Substitutions in a minibinder against a Schlafen AlbA-2 domain-containing protein

The target is a Schlafen AlbA-2 domain-containing protein from Bacteroidota.

Target sequence: MSDYIRKLIAQGENQQLDFKFEISDSKKIARSLVAFANTDGGRLLIGVKDNGAIAGVRSEEEYYMVEAAAHLFCKPEVKFQTKEWEIDSKLVLEVIVPRSKEIKHKAPFKLEVYKVYVRVGDKNLLADPILLQFWKREKSDLPVRINFTDPERLLLQHLDENRSISLTEFIHLGGINKKTAERLLLDFMLMGILKIQLSERETRFLLTHSEVVSHVVKTNFR

Starting minibinder: MDVEKARRVFSLMLRKAKRRGDSALYKGILALRLMVLRNGEESVYREFLEEARRNANPEVVREVLRRGMEMARELGEEELYRILKREYEEIMRS

Here is the predicted structure of the unmutated complex.
């Protein structure tokens, strides 16, 4: 019996921890592996119900379902380690997924379509297209410039008065097309002025907190 | 079909492939296992067969298909057996 596993269960599912009662679908597990690898790393506890109750595992089946998920349904393949724990005469399989620093992994979305998943709180979410472009551009040394024309000023004014904005709201606010709005939001993210916030409902954008960002916003209002 | 006997055979095959460091064989056995034991994973197995055929690696594909045909017959999986036999015959024509 190990206090370690009981302490993990007591945390509840979170950014780096997920519970699975059993594995019926390697594709769903692949999404979890990918989401952890793409963000902060994490652990799966297999044989644990969502409410924390230890149901246990009975065979090598769960291990080979994880093997199949990692090797067949993750592109690129996700590395992991496993440990078995005995708690109250039941086995729990701990699956340990380190963060992948240089690459982003994809898992099945539907009908042989692979997409990038990320971990946000206790959820595995599809990466937003703007986030994907941010990661792609973040690696390049290309300079980023922002001109403070009307759409940029309206965006900053809105965020000074409101916590966040969506892409659709910015399109309407700025009177600009989708492509232009996406480019502006991306540029502000690359400059460190905005950060992206994903959720099950919609992607939103917020000002990063800093004295420099606040100063830039105030000095560029006219 | 005795699912527990099938699991033991696949586990032995997988451990043997892993000890040899044969990644292609290991993945092929995983795909076959998934199809046989979990139903509905046929698309992954077909993808493996197509990729193996494009890579022109007949030894790996031949071994996976031969072992899979034997397993399908032992397990009474007639549809799987027919699919694997057809693919085996196509590869042997080259």
């Amino acid at each position: 019996m190990s206090d370690y596993i009981r302490k993990l269960i007591a945390q509840g599912e979170n950014q780096q921890l997920d519970f699975k009662f059993e594995i019926s679908d390697s594709k769903k597990i692949a999404r979890s592996l990918v989401a952890f690898a793409n963000t902060d790393g994490g652990r799966l506890l297999i044989g644990v119900k969502d409410n924390g109750a230890i149901a246990g595992v009975r065979s090598e089946e769960e291990y080979y379902m994880v093997e199949a998920a990692a090797h067949l349904f993750c592109k690129p393949e996700v590395k992991f380690q496993t440990k078995e724990w005995e708690i109250d005469s039941k086995l729990v399989l701990e699956v340990i997924v380190p963060r992948s620093k240089e690459i982003k992994h994809k898992a099945p979305f539907k009908l042989e379509v692979y997409k990038v998943y990320v971990r946000v709180g206790d959820k595995n979410l599809l990466a937003d297209p703007i986030l994907l472009q941010f990661w792609k551009r973040e690696k390049s040394d290309l300079p980023v410039r922002i001109n403070f024309t009307d759409p940029e000023r309206l965006l900053l004014q809105h965020l000074d008065e409101n916590r966040s904005i969506s892409l659709t709201e910015f399109i309407h606010l700025g009177g600009i097309n989708k492509k232009t709005a996406e480019r502006l939001l991306l540029d502000f993210m690359l400059m460190g002025i905005l950060k992206i916030q994903l959720s099950e409902r919609e992607t939103r954008f917020l000002l990063t907190h800093s004295e420099v960002v606040s100063h830039v916003v105030k000095t560029n209002f006219r | 079909m005795d699912v527990e006997k099938a699991r033991r055979v696949f586990s032995l095959m997988l451990r043997k492939a892993k000890r040899r460091g044969d990644s292609a064989l290991y993945k092929g056995i995983l795909a076959l296992r998934l199809m046989v034991l979990r139903n509905g994973e046929e698309s992954v197995y077909r993808e493996f067969l197509e990729e193996a055929r494009r890579n022109a690696n007949p030894e790996v594909v031949r071994e996976v298909l031969r072992r899979g045909m034997e397993m399908a017959r032992e397990l009474g999986e007639e549809e799987l057996y027919r699919i694997l036999k057809r693919e085996y015959e196509e590869i042997m024509r080259s």

All structures and binding effects described here are model predictions, and experimental measurements could differ.

(1) The starting design is the current lead. L30S replaces binder Leu30, which sits on helix 2 against target Glu67, His71 and Leu72. Predicted binding is much weaker, and the substitution is dropped. The variant has no reliable bound pose, probably because a small, polar serine cannot cover the nonpolar surface that leucine buries.

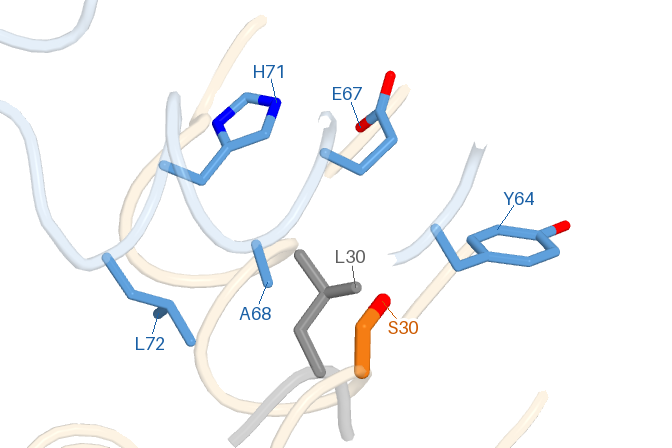
L30S overlaid on the earlier pose near target Glu67, His71 and Leu72, with the old side chain gray, the new one orange and target residues blue. Each close-up shows one of several predicted models, with close polar atoms joined by dashes; the text counts only contacts that most of the models share.

(2) E41W/S43L/E47D alters helix 3 and the preceding loop. Binder Glu41 lies near the like-charged target Asp25, Ser43 grazes target Lys27 and Glu112, and Glu47 forms a salt bridge with target Lys75. The variant is predicted to bind far more weakly and is set aside. Leu43 rests on target Leu111, but Trp41 and Asp47 have no stable partners. Aspartate may be too short to reach Lys75, although its effect cannot be separated from the others.

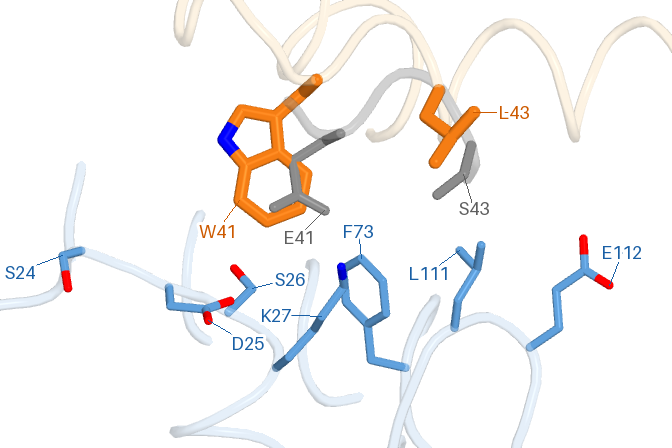
S43L and E41W beside target Asp25, Lys27, Leu111 and Glu112.

(3) S11K/K27R/E41P changes binder Ser11 on helix 1, which hydrogen-bonds to target Glu60, and binder Lys27 on helix 2, which touches target Leu72 and pairs with Glu77. It also replaces the loop glutamate near target Asp25. Predicted binding weakens sharply, so the current lead stands. No dependable pose emerges, and whether the bulkier basic residues or the stiffer loop are responsible is unclear.

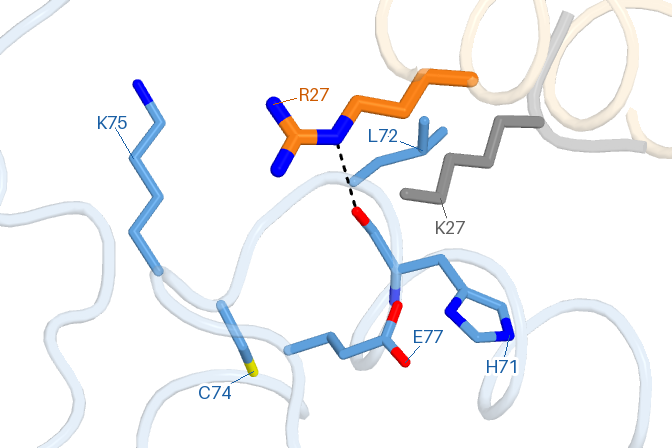
K27R with target His71, Leu72 and Glu77.

(4) In R15K/R38Y/I91V, binder Arg15 on helix 1 starts out paired with target Glu60, while Ile91 on helix 5 has no lasting target contact. Binder Arg38 on helix 2 hydrogen-bonds to the backbone of target Ile23, pairs with Glu61 and lies against Met65. Predicted binding is stronger, and this variant becomes the current lead. Lys15 preserves the salt bridge, Tyr38 hydrogen-bonds to Glu61 while covering Met65, and Val91 stays off the interface. Binder Ala31 also meets target Leu72. A ring with a polar tip plausibly suits the mixed surface of Met65 and Glu61, but no single substitution can be credited.

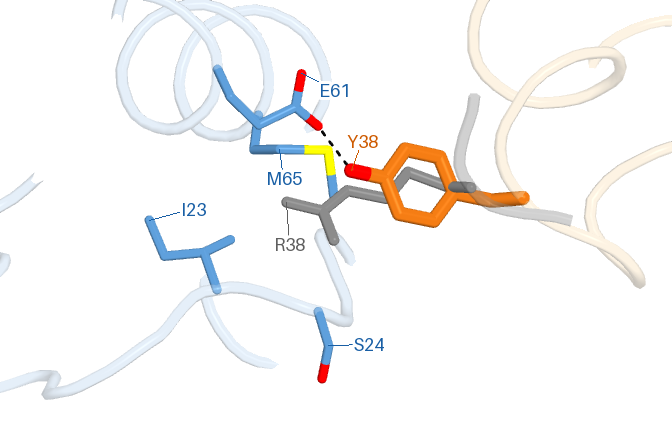
R38Y among target Ile23, Ser24, Glu61 and Met65.

(5) L14I/R33G/Y38R replaces binder Leu14 on helix 1, which rests on target Tyr64, and Arg33 on helix 2, which pairs with target Glu61. It also returns Tyr38, beside target Glu61 and Met65, to arginine. The result is much weaker predicted binding, and the set is discarded. The binder cannot be placed with confidence. Since the starting design accommodates Arg38, likelier causes are the altered branching at position 14 or the glycine, which removes a salt bridge and can loosen a helix.

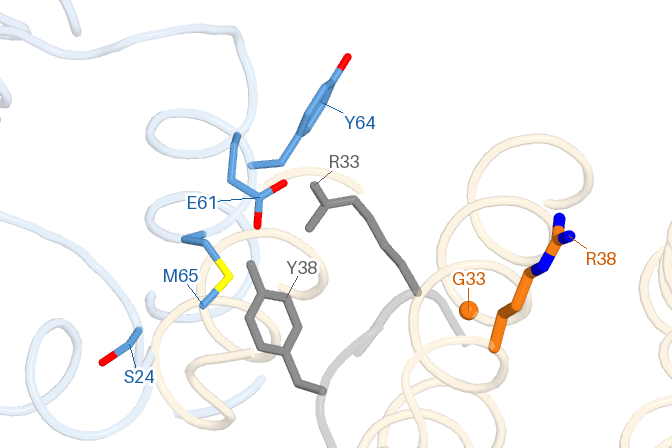
Y38R and R33G overlaid on the earlier pose, with target Glu61, Tyr64 and Met65.

(6) K27L acts on binder Lys27, which in the current lead lies along target His71 and forms a salt bridge with Glu77. Binding is predicted to be far weaker, so lysine stays. No clear pose is found. Leucine is nonpolar and cannot pair with Glu77, which suggests that the charged tip matters here.

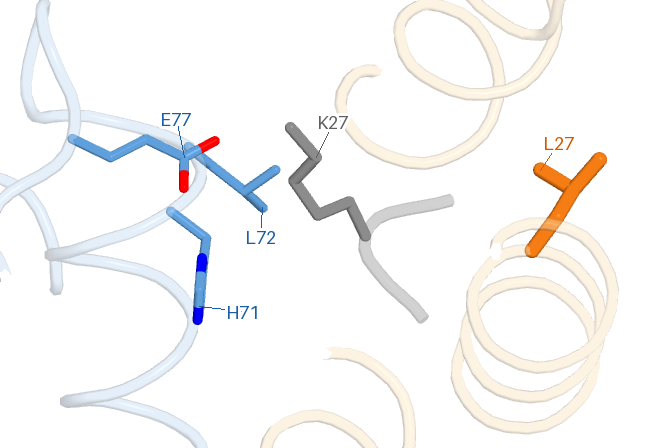
K27L overlaid on the earlier pose, with target His71, Leu72 and Glu77.

(7) L34P puts proline into helix 2, where binder Leu34 contacts target Ala68 and Phe73. This variant has much weaker predicted binding and is not kept. Its position on the target is uncertain. Proline lacks the backbone hydrogen-bond donor that a helix uses, so it may distort helix 2 as well as remove hydrophobic contact.

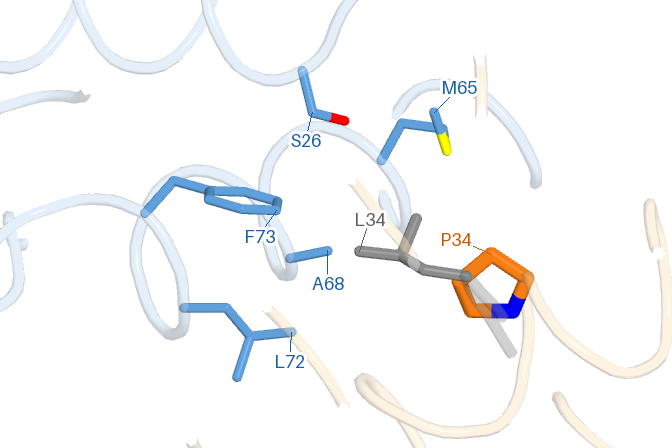
L34P near target Met65, Ala68 and Phe73.

(8) R7V/K27I/Y38K replaces binder Arg7 on helix 1, which lies against target Glu61 and pairs with its charge. It also changes binder Lys27, at target His71 and Glu77, and Tyr38, at target Glu61 and Met65. Predicted binding is far weaker, leaving the current lead in place. There is no trustworthy pose to inspect. Removing two salt bridges is a plausible cause, consistent with K27L, though losing the tyrosine may contribute.

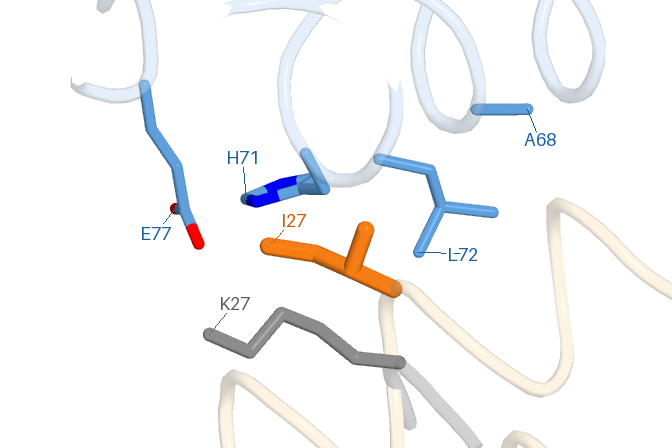
K27I overlaid on the earlier pose, with target His71, Leu72 and Glu77.

(9) R67E reverses the charge of binder Arg67, a helix 4 residue with no persistent target contact. The variant is predicted to bind more strongly and becomes the current lead, retaining R15K/R38Y/I91V. The new glutamate also lacks a target partner. Elsewhere, binder Leu30 gains contact with target Leu72, Tyr38 settles against target Glu61, and Ser43 hydrogen-bonds to target Glu112. Binder Ala31 and Val44 ease away from Leu72, and Glu41 is no longer close to target Asp25. Direct contacts at position 67 do not explain the gain, which may reflect a change in the binder's overall charge or fold.

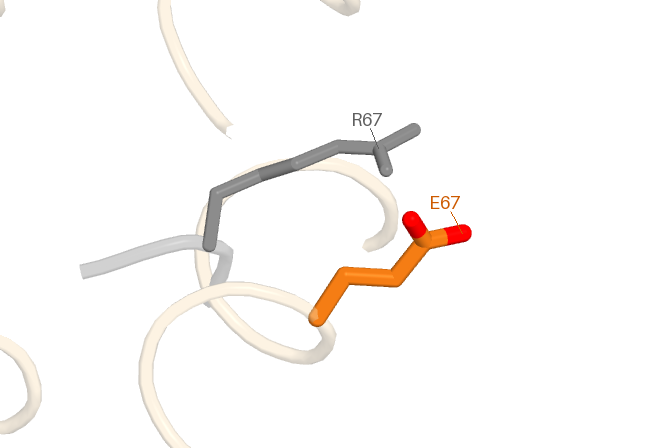
R67E, with no target residue close enough to be drawn.

(10) L34R/V44L/E47L changes binder Leu34, now against target Met65, Ala68 and Phe73. On helix 3 it replaces Val44, which touches target Phe73, and Glu47, the partner of target Lys75. Predicted binding becomes much weaker, and none of the three is carried forward. The pose is unresolved. Burying arginine in a hydrophobic patch is probably costly, as may be the loss of the salt bridge.

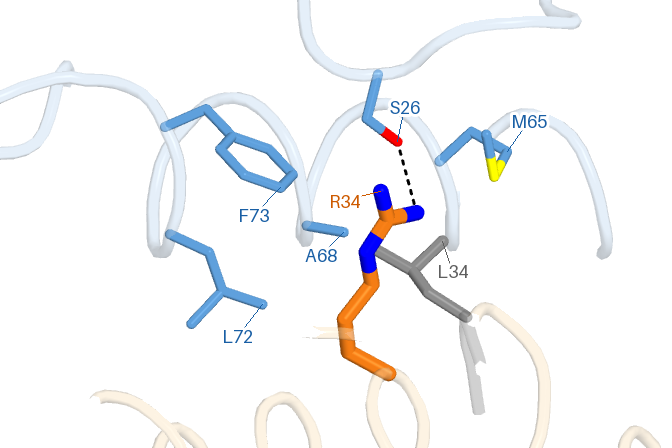
L34R beside target Met65, Ala68, Leu72 and Phe73.

(11) A31I/R33F/Y38V lies entirely on helix 2. Binder Ala31 brushes target Leu72, Arg33 pairs with target Glu61 and leans on Tyr64, and Tyr38 contacts target Glu61 and Met65. The current lead is retained, as the variant's predicted binding is far weaker. No convincing pose results. The new side chains cannot supply either polar interaction with Glu61, and isoleucine may crowd Leu72, but these effects are not isolated.

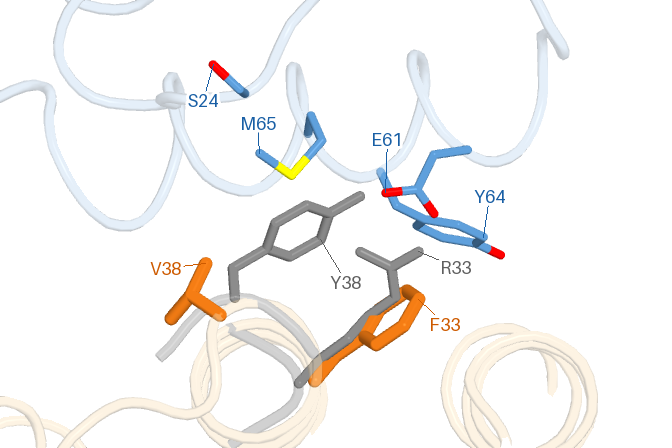
Y38V and R33F overlaid on the earlier pose, with target Glu61, Tyr64 and Met65.

(12) R33S changes only binder Arg33, which engages both target Glu61 and Tyr64. Much weaker binding is predicted, and the substitution is rejected. The variant has no well-defined place on the target. Serine is uncharged and probably too short to replace either interaction.

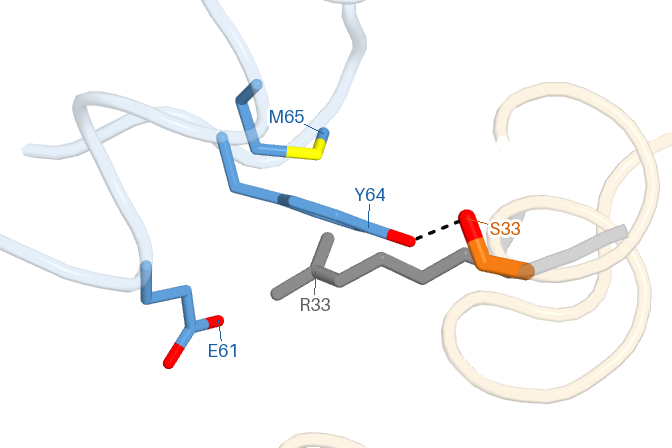
R33S with target Glu61, Tyr64 and Met65.

(13) S11E/R33M/E47D replaces binder Ser11, hydrogen-bonded to target Glu60, along with Arg33 at target Glu61 and Tyr64, and Glu47 at target Lys75. Predicted binding is weaker, so the current lead holds. In a shifted pose, Glu11 hydrogen-bonds to Tyr64, both Glu11 and Met33 lie against that ring, and Asp47 approaches the like-charged target Glu112. Binder Arg7, Tyr26 and Leu30 gain contacts with target Glu60, His71 and Ala68, respectively. The salt bridges from binder positions 7, 15, 33 and 47 are lost, which probably outweighs the added packing.

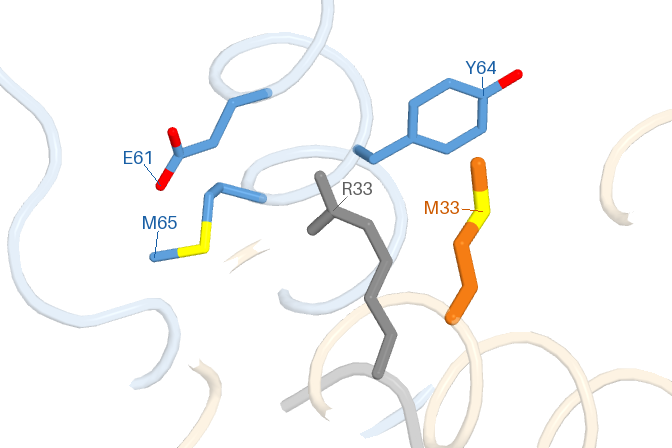
R33M near target Glu61, Tyr64 and Met65.

(14) R7D reverses the charge of binder Arg7, which touches and pairs with target Glu61 but also sits near the positive target Arg58. The variant shows far weaker predicted binding and is dropped. Asp7 places a negative charge beside Glu61, and that target residue also loses its salt bridge to binder Arg33 and its packing with Tyr38. Binder Leu30 trades target Leu72 for Tyr64. Attraction to Glu61 appears to matter more than repulsion from Arg58.

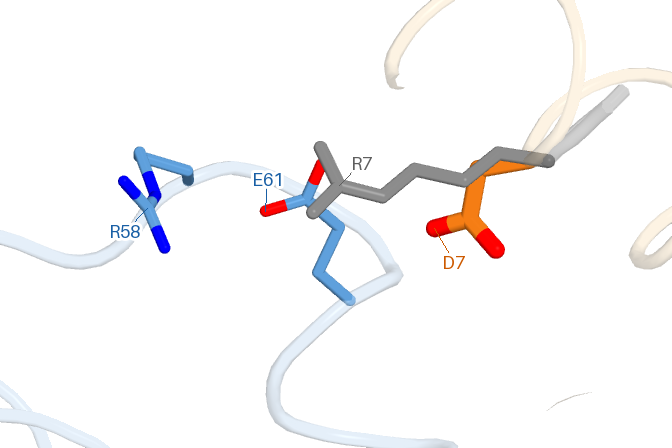
R7D with target Arg58 and Glu61.

(15) E4N/L30H/E41M replaces binder Glu4 on helix 1 and Glu41 in the loop, which now form salt bridges with target Arg58 and target Lys27, respectively. It also changes binder Leu30, against target Glu67, His71 and Leu72. Predicted binding is much weaker, and the current lead is unchanged. Asn4 has no stable partner, His30 contacts target Tyr64, Glu67, Ala68 and Leu72, and Met41 rests on target Lys27 and Leu111. Among other rearrangements, binder Ser11 gains a hydrogen bond while Lys18 and Ser43 lose theirs. The new contacts may fail to offset the lost charge pairs and a more polar residue at position 30.

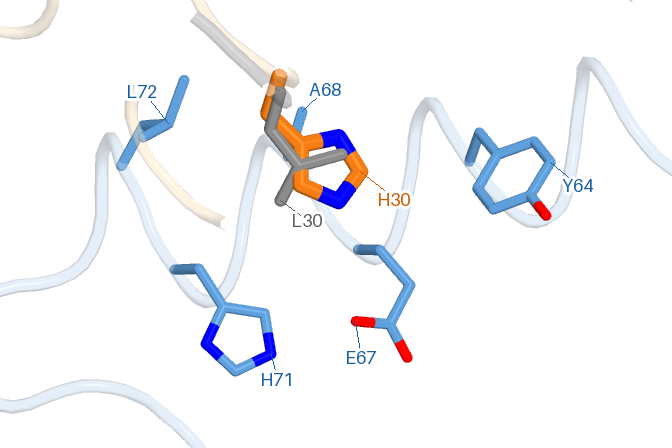
L30H among target Tyr64, Glu67, Ala68, His71 and Leu72.

(16) L14G removes the side chain of binder Leu14, which lies against target Tyr64. Predicted binding weakens greatly, and leucine is kept. Gly14 makes no lasting target contact. Binder Glu41 and Tyr45 reach target Leu111 and Phe73, respectively, but binder Lys27 leaves target His71 and Glu47 loses its salt bridge. Glycine likely leaves Tyr64 less covered and may destabilize helix 1.

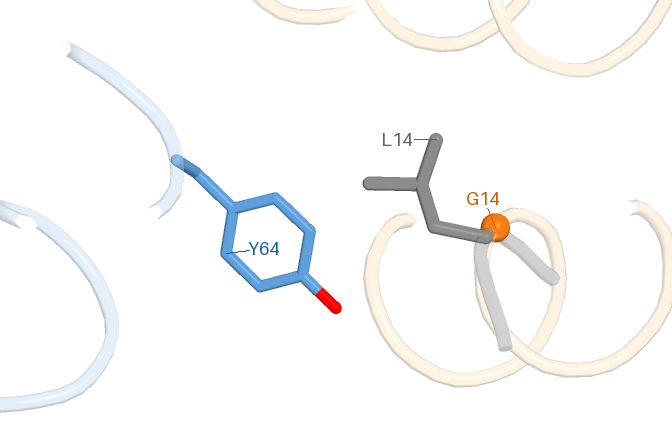
L14G beside target Tyr64.

(17) R33K exchanges one basic residue for another where binder Arg33 pairs with target Glu61 and rests on Tyr64. The variant is predicted to bind more weakly and is not adopted. Lys33 keeps the salt bridge but not the contact with Tyr64, while binder Leu30 gains target Ala68. Charge seems to supply only part of arginine's value, with the rest perhaps coming from its broad, flat end lying against the ring.

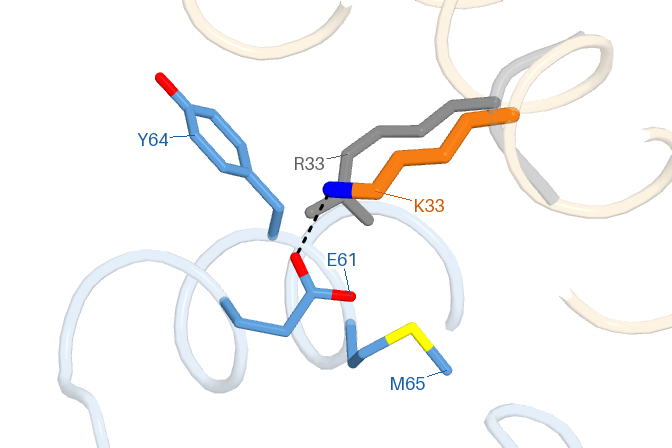
R33K alongside target Glu61, Tyr64 and Met65.

The best design overall is variant 9, which carries R15K/R38Y/R67E/I91V. Its predicted binding is much stronger than that of the starting design, and its interface is modelled with confidence.

Final sequence: MDVEKARRVFSLMLKKAKRRGDSALYKGILALRLMVLYNGEESVYREFLEEARRNANPEVVREVLREGMEMARELGEEELYRILKREYEEVMRS

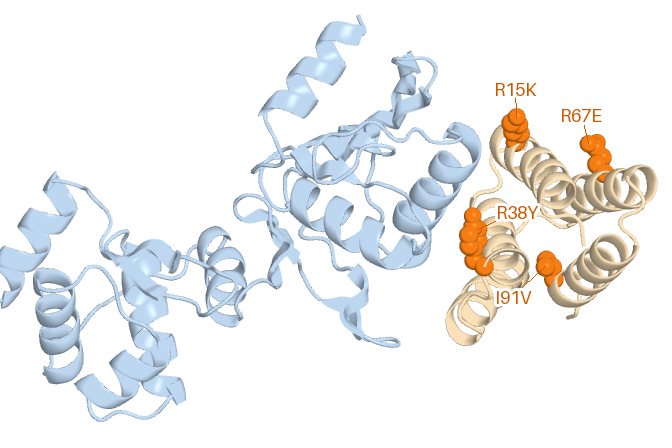
The final complex, with the target pale blue, the binder pale orange and the side chains of R15K/R38Y/R67E/I91V as orange spheres.

The predictions favor a binder that covers the target's helical surface from Tyr64 to Phe73 with hydrophobic side chains. Binder Leu14 lies on Tyr64, Leu30 on Glu67, His71 and Leu72, and Leu34 on Met65, Ala68 and Phe73. A single substitution supports the importance of each leucine, although glycine and proline may also act through the backbone.

Around this core, the predictions favor complementary charges. The clearest cases are binder Arg7 and Arg33 at target Glu61, with arginine preferred to lysine at position 33, and binder Lys27 at target Glu77. Evidence for the binder's acidic Glu4, Glu41 and Glu47, facing target Arg58, Lys27 and Lys75, comes only from combined substitutions. The same holds for binder Lys15 at target Glu60 and binder Tyr38 at target Glu61 and Met65. Away from the interface, glutamate is favored over arginine at binder position 67, for reasons that remain unclear.

The predictions disfavor small, polar or helix-breaking replacements for the core leucines, negative charge beside target Glu61, and uncharged residues in place of the binder's salt-bridging side chains.